Designing a minibinder for a Bacillus Knr4/Smi1-like protein

The target is a Knr4/Smi1-like domain-containing protein from Bacillus.

Target sequence: MTEEEFRAAEKSLRASFPKAYKRLLHKKNPAEIGEWIFFPIREQGRLQKTWDDVIRQNSVCREESMPDDMIVIADNGTGDKLCLKKADGVMEETVYLWDHETAGVELYAAAIGELIENEKE

Starting binder, 66 residues: RSEEEIYLEKAQPIFKKATGSDSKLELIEFEENKRLNVIVLFVKDSSGKKYIVPFYPYGRIVLFEA

Here is the predicted structure of the unmutated complex.
Amino acid sequence: MTEEEFRAAEKSLRASFPKAYKRLLHKKNPAEIGEWIFFPIREQGRLQKTWDDVIRQNSVCREESMPDDMIVIADNGTGDKLCLKKADGVMEETVYLWDHETAGVELYAAAIGELIENEKE
Amino acid sequence: RSEEEIYLEKAQPIFKKATGSDSKLELIEFEENKRLNVIVLFVKDSSGKKYIVPFYPYGRIVLFEA
Repeated sequence: MTEEEFRAAEKSLRASFPKAYKRLLHKKNPAEIGEWIFFPIREQGRLQKTWDDVIRQNSVCREESMPDDMIVIADNGTGDKLCLKKADGVMEETVYLWDHETAGVELYAAAIGELIENEKE
Repeated sequence: RSEEEIYLEKAQPIFKKATGSDSKLELIEFEENKRLNVIVLFVKDSSGKKYIVPFYPYGRIVLFEA
């Protein structure tokens, strides 16, 4: 994706992503880590692969019970989501799991880098 | 009825609710993402405008403009 496409997502979500997230999506859009498929950054020339983008997933598709400060970034087909916490225009590095059955949020990984290392094992 | 016809029939009231239009949707493409457990319809209205209708797990159906 282009820098403009990435910045459009940050502008729409009113927060900057962690550098590790940006690197991940630049390497492959949509990205995958283990069972987790990351919502893509929309690419106008590749809508067949990027239509289910992170902006839509945090607006039209946003679960009503999702805490207001959470940005949804990944899905594994179970209904559960991975999220980043937004504070003061910045998405923090900690990765949280949102449980679709309880609407509970819990620590999943300290950062995307840890999530990557966990799936190598 | 085919699986595609069943899904298209389910999409029609969602389209009406979202757009207010009585246009009959024409199916362009039917896809299944087995990893995400999502059925996706790519459709167009009578004017040729394109939409995407994902059927997410647990009965959630959404309309996106393409």

Every structure and every judgment about binding here comes from prediction, and none has been measured.

1. With P54->V, the binder likely ranks far below the starting design, our first running best. Binder P54, in strand 3, rests against target W51, and the mutant cannot be placed on the target with confidence. Valine is also nonpolar, so proline's compact ring or its restraint on the backbone may be what matters.

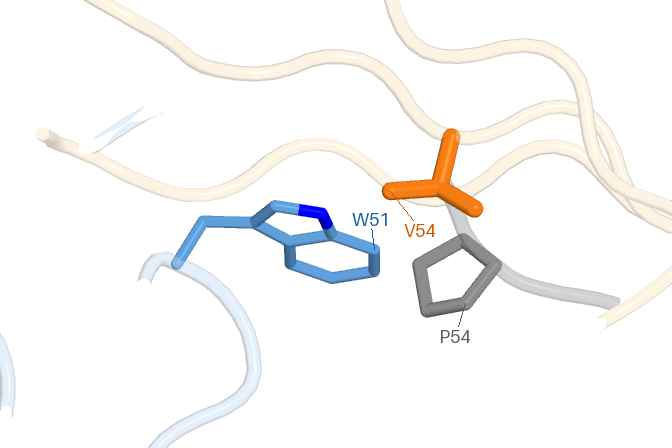
P54->V beside target W51, with the old side chain gray, the new one orange and the target blue. Each close-up shows one of several predicted models, with close polar atoms joined by dashes; only those that persist from model to model count as bonds in the text.

2. After L36->F and P54->I, the interface is plausibly far less stable. Binder loop residue L36 lies against target I37, D75 and N76, and P54 against target W51, but the mutant has no reliable modelled position. A branched side chain at 54 is again a suspect, although the phenylalanine could share the blame.

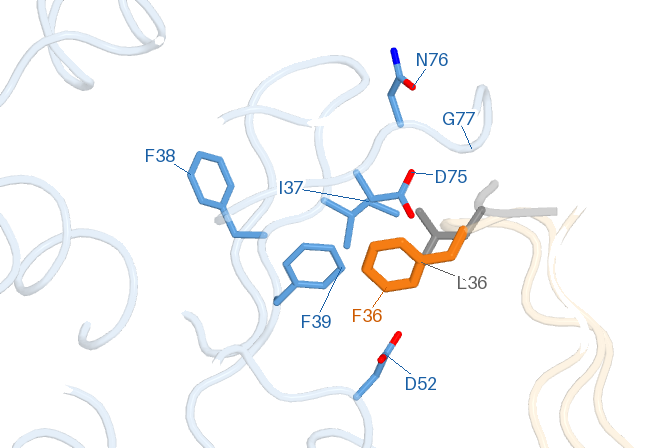
L36->F, overlaid on the earlier pose, with target I37, F38, F39, D52, D75, N76 and G77.

3. Consider R60->K, which is predicted to help binding. Both residues in this binder loop hydrogen-bond to the backbone of target C61 and form a salt bridge with target E63. Lysine also nestles against C61 and avoids arginine's close approach to target K81, probably easing repulsion between positive charges. This mutant becomes the running best.

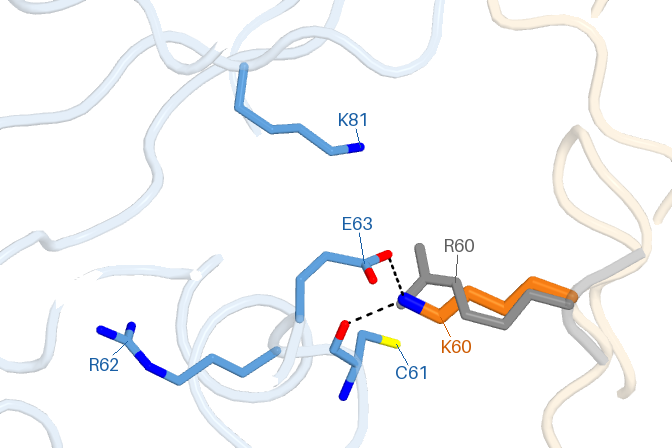
R60->K with target C61, R62, E63 and K81.

4. For V40->P, the computed verdict is strongly detrimental. This strand 2 position still touches target W51, but binder F42 loses W51, and binder Y58 loses its hydrogen bond to target T78 and its packing against target H100. Proline has no backbone NH for strand pairing, so it may distort the sheet that positions these residues.

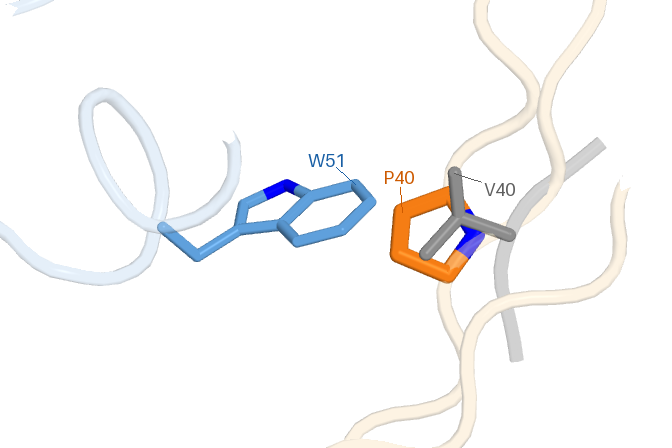
V40->P beside target W51.

5. With D22->T and V40->P, the binder likely ranks far below the running best. Binder D22 sits in a loop without lasting target contact, whereas V40 meets target W51. No dependable complex emerges. The proline is damaging on its own, and threonine evidently fails to rescue it.

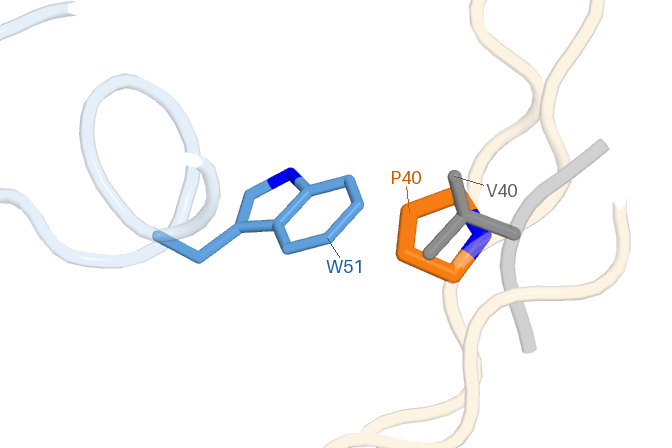
The V40->P substitution of this pair, with target W51.

6. The interface after E65->A is plausibly less stable. Binder E65, near the chain's end, hydrogen-bonds through its backbone to target R56, and alanine does not. Binder V62 picks up a bond to R56, while binder Y58 and K60 lose bonds to the target backbone. Since alanine has the same backbone groups, the binder has probably shifted.

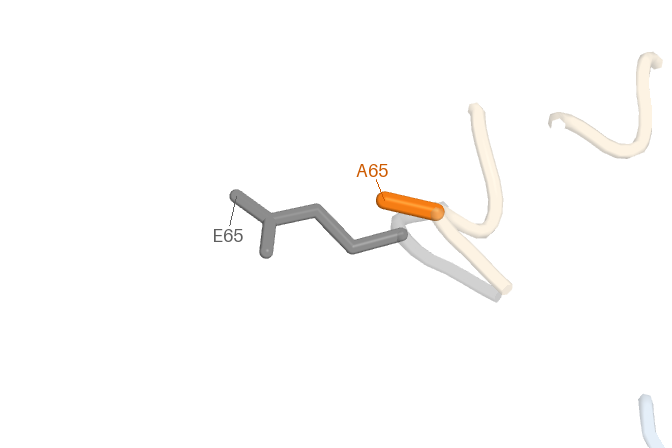
E65->A, with no target residue near enough to draw.

7. Now take L36->R, which is expected to help binding. Leucine sets a nonpolar side chain against target I37 and the acidic D75. Arginine keeps the I37 contact, reaches target F39, and forms salt bridges with target D52 and D75. Its hydrocarbon stem and charged tip seem well matched to this mixed patch. It joins K60 in the running best.

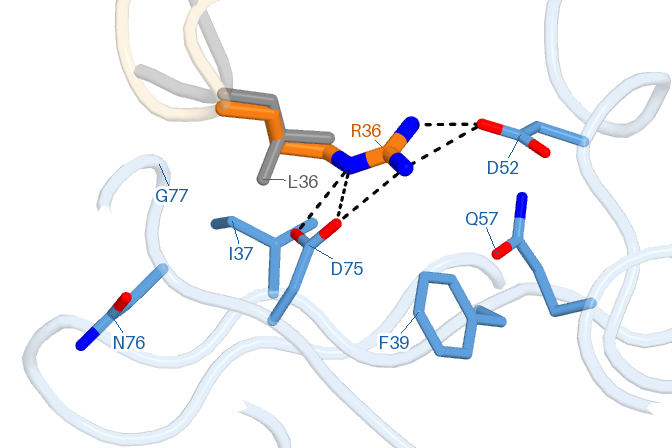
L36->R among target I37, F39, D52, Q57, D75, N76 and G77.

8. For I52->V with E65->P, the predicted verdict is strongly detrimental. The shorter valine in strand 3 still reaches target W51, but proline gives up the backbone bond to target R56. Binder E31 also loses its hydrogen bond to target Q48. Position 65 echoes the alanine result, though the two substitutions cannot be separated here.

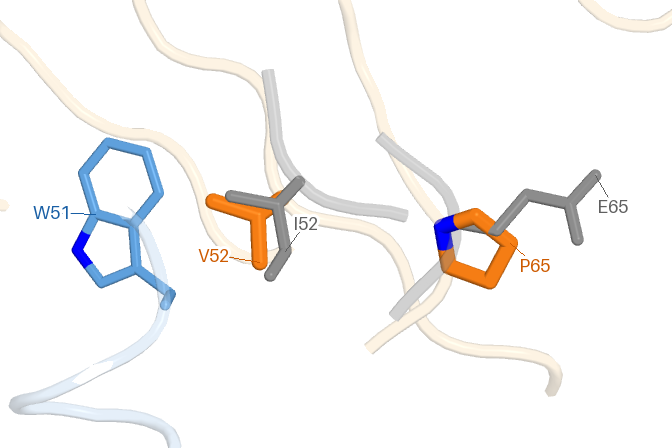
I52->V and E65->P, with target W51.

9. With E31->Y, the binder likely ranks below the running best. This strand 1 position trades its hydrogen bond to target Q48 for one to target W51, and binder F42 also parts from Q48. The new bond apparently does not repay the loosened hold on that glutamine.

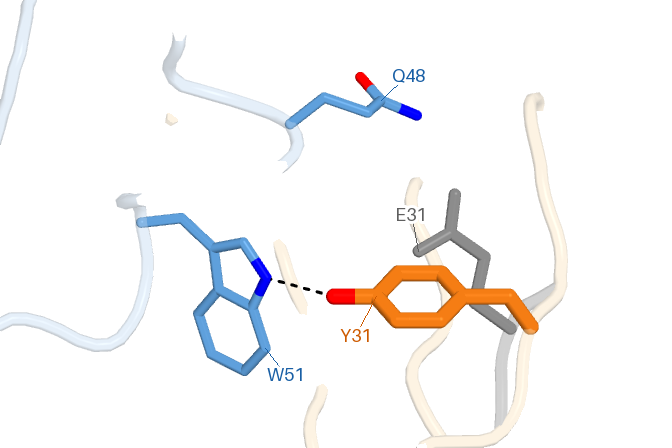
E31->Y with target Q48 and W51.

10. The interface after V62->I is plausibly as stable as before. In this binder loop, valine leans on target C61 and isoleucine on the neighboring V60. One small nonpolar contact seems to substitute for another, and the running best keeps valine.

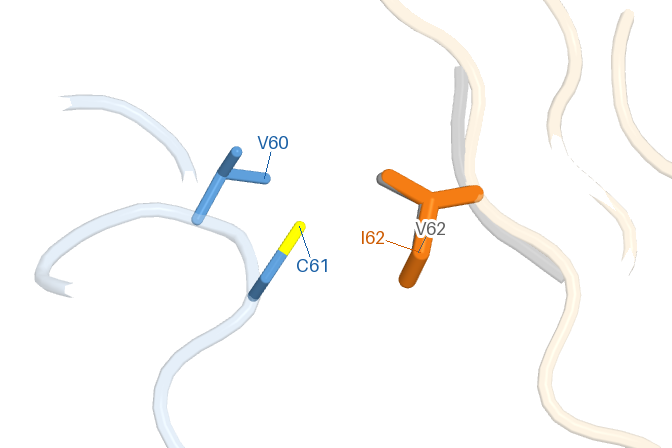
V62->I beside target V60 and C61.

11. Turn to F42->V, which is predicted to hurt binding. From strand 2, the binder's phenylalanine spans target Q48 and W51, whereas valine holds neither, presumably because it is too short. The bond from binder E31 to Q48 also goes, and new loop contacts elsewhere do not appear to compensate.

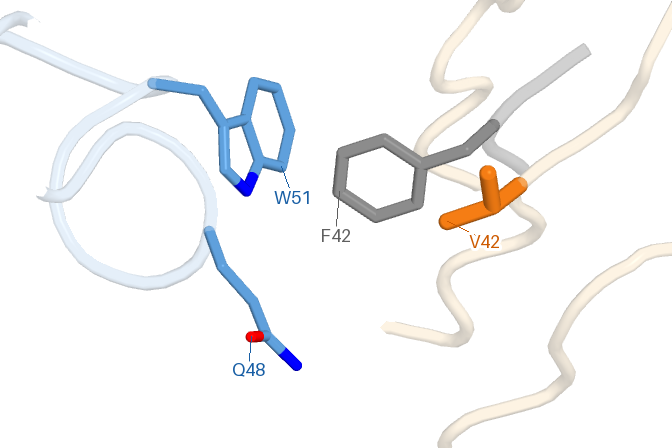
F42->V with target Q48 and W51.

12. For R36->I, the computed verdict is strongly detrimental. Isoleucine retains target I37 but loses target F39 and the salt bridges to D52 and D75. Both leucine and isoleucine fare worse than arginine here, suggesting that this acidic patch rewards reach and positive charge.

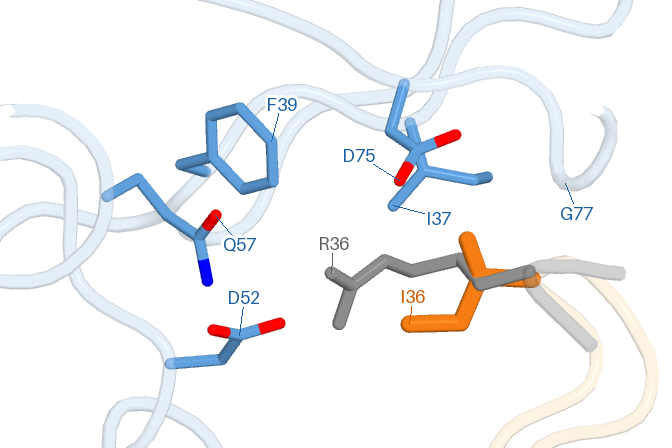
R36->I among target I37, F39, D52, Q57, D75 and G77.

13. With F30->M and Y56->S, the binder likely ranks above the running best. Position 30, in strand 1, has no persistent target contact either way. In the loop, serine gives up tyrosine's hydrogen bonds to target D52 and Q57 and its contact with target C61. Elsewhere, binder R35 gains a backbone bond with target G77, and binder Y58 trades hydrogen bonds for packing against target G77 and G79. Removing a bulky ring may let the loops resettle, but the contacts do not clearly explain the gain, and neither substitution can be credited alone. Both are carried forward.

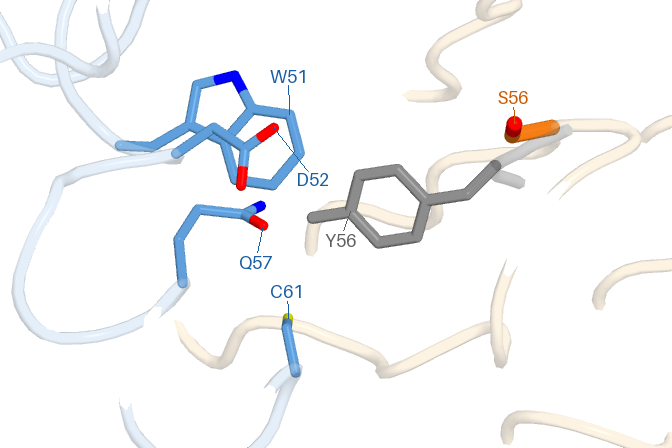
Y56->S with target W51, D52, Q57 and C61.

14. The interface after Y58->N is plausibly far less stable. The binder's loop tyrosine covers target G77, T78, G79 and H100, while asparagine finds no lasting partner. Binder R35 also loses its salt bridge to target E32. Glycines leave the backbone exposed, and a broad, flat ring probably suits such a surface.

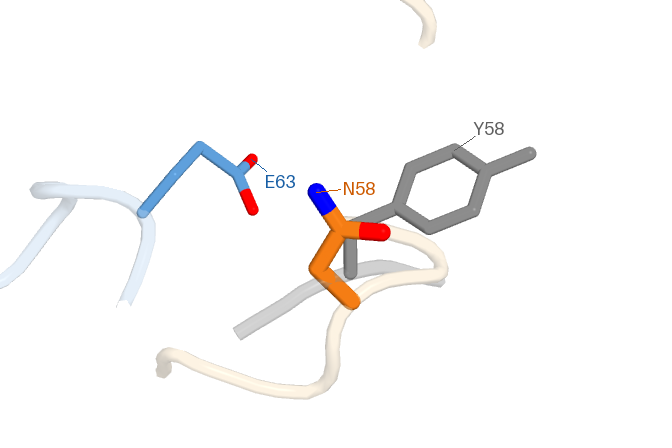
Y58->N, with the old binder overlaid on the new pose and target E63 drawn.

15. Consider K60->I, which is predicted to hurt binding badly. In the running best, binder K60 now bonds to the backbone of target V60 and lies along target C61. The mutant yields no trustworthy placement. Isoleucine's side chain cannot donate a hydrogen bond as lysine and arginine do, which may explain the loss.

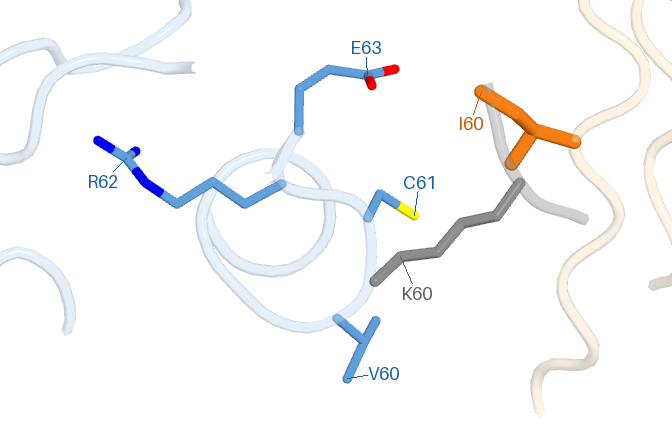
K60->I, overlaid on the earlier pose, with target V60, C61, R62 and E63.

16. For R35->K, the computed verdict is inconsequential. Lysine in this binder loop preserves the salt bridge to target E32, the contact with target I37 and the backbone bond with target G77. The lost bond to target G34 seems dispensable, perhaps offset by added packing against E32. The running best keeps arginine.

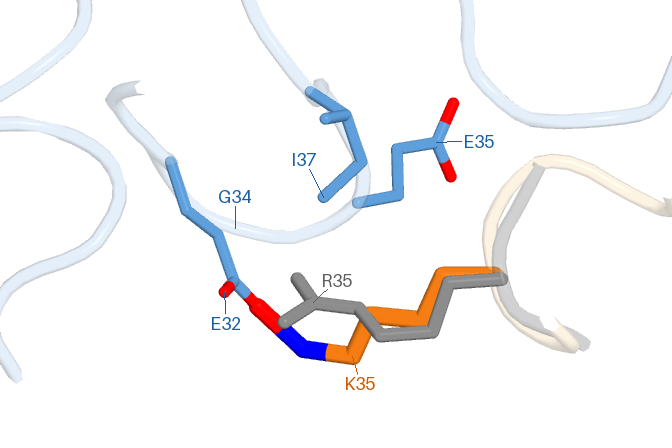
R35->K with target E32, G34, E35 and I37.

17. With P54->I and F64->M, the binder likely ranks far below the running best. Isoleucine still touches target W51. Near the binder's end, methionine keeps target R56 and gains target V60, but loses the ring's contacts with target R42 and W51. Either substitution could be responsible, though every mutant that replaces P54 fares much worse.

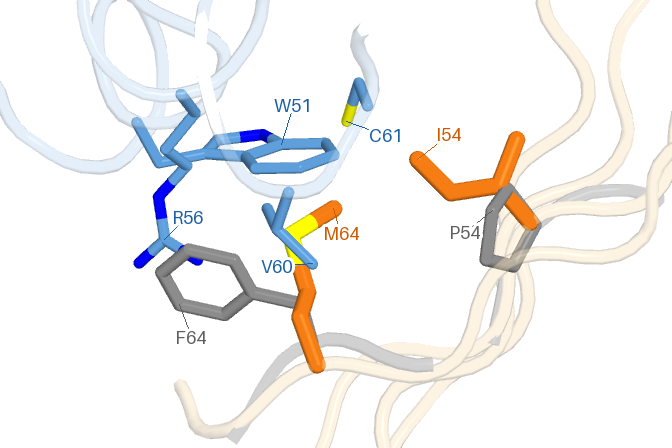
P54->I and F64->M, with the old binder overlaid on the new pose, beside target W51, R56, V60 and C61.

The best design overall carries F30->M, L36->R, Y56->S and R60->K. It is predicted to bind far better than the start, with a confidently modelled interface.

Final sequence: RSEEEIYLEKAQPIFKKATGSDSKLELIEMEENKRRNVIVLFVKDSSGKKYIVPFSPYGKIVLFEA

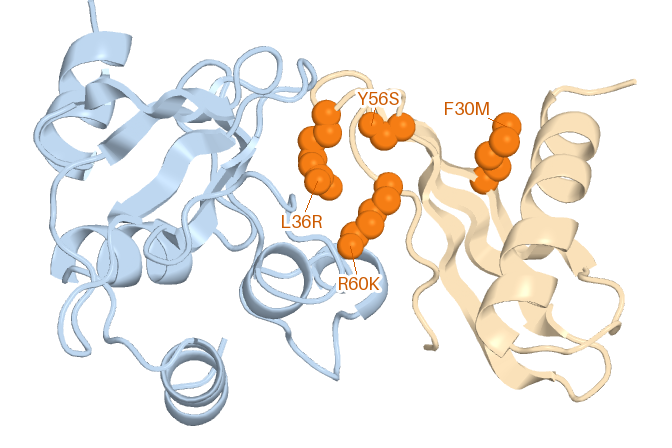
The final complex, with the target pale blue, the binder pale orange and the side chains that differ from the start as orange spheres.

For this target, the predictions favor long, positive side chains in the binder's loops. Arginine at 36 pairs with target D52 and D75, either arginine or lysine at 35 serves target E32, and lysine at 60 bonds to the target backbone around V60 and C61. They also favor tyrosine at binder position 58, covering target G77 to G79 and H100, with binder N37 bonding to G77 alongside.

Around target W51, the favored surface is nonpolar, built from binder V40, I52, P54 and F64, while binder E31 and the aromatic F42 hold target Q48. Binder position 62 accepts valine or isoleucine, and M30 and S56 are supported only as a pair. The predictions argue against proline at binder position 40, replacing P54 or E65, tyrosine at 31, shrinking the rings at 42 and 58, and purely nonpolar side chains at 36 or 60.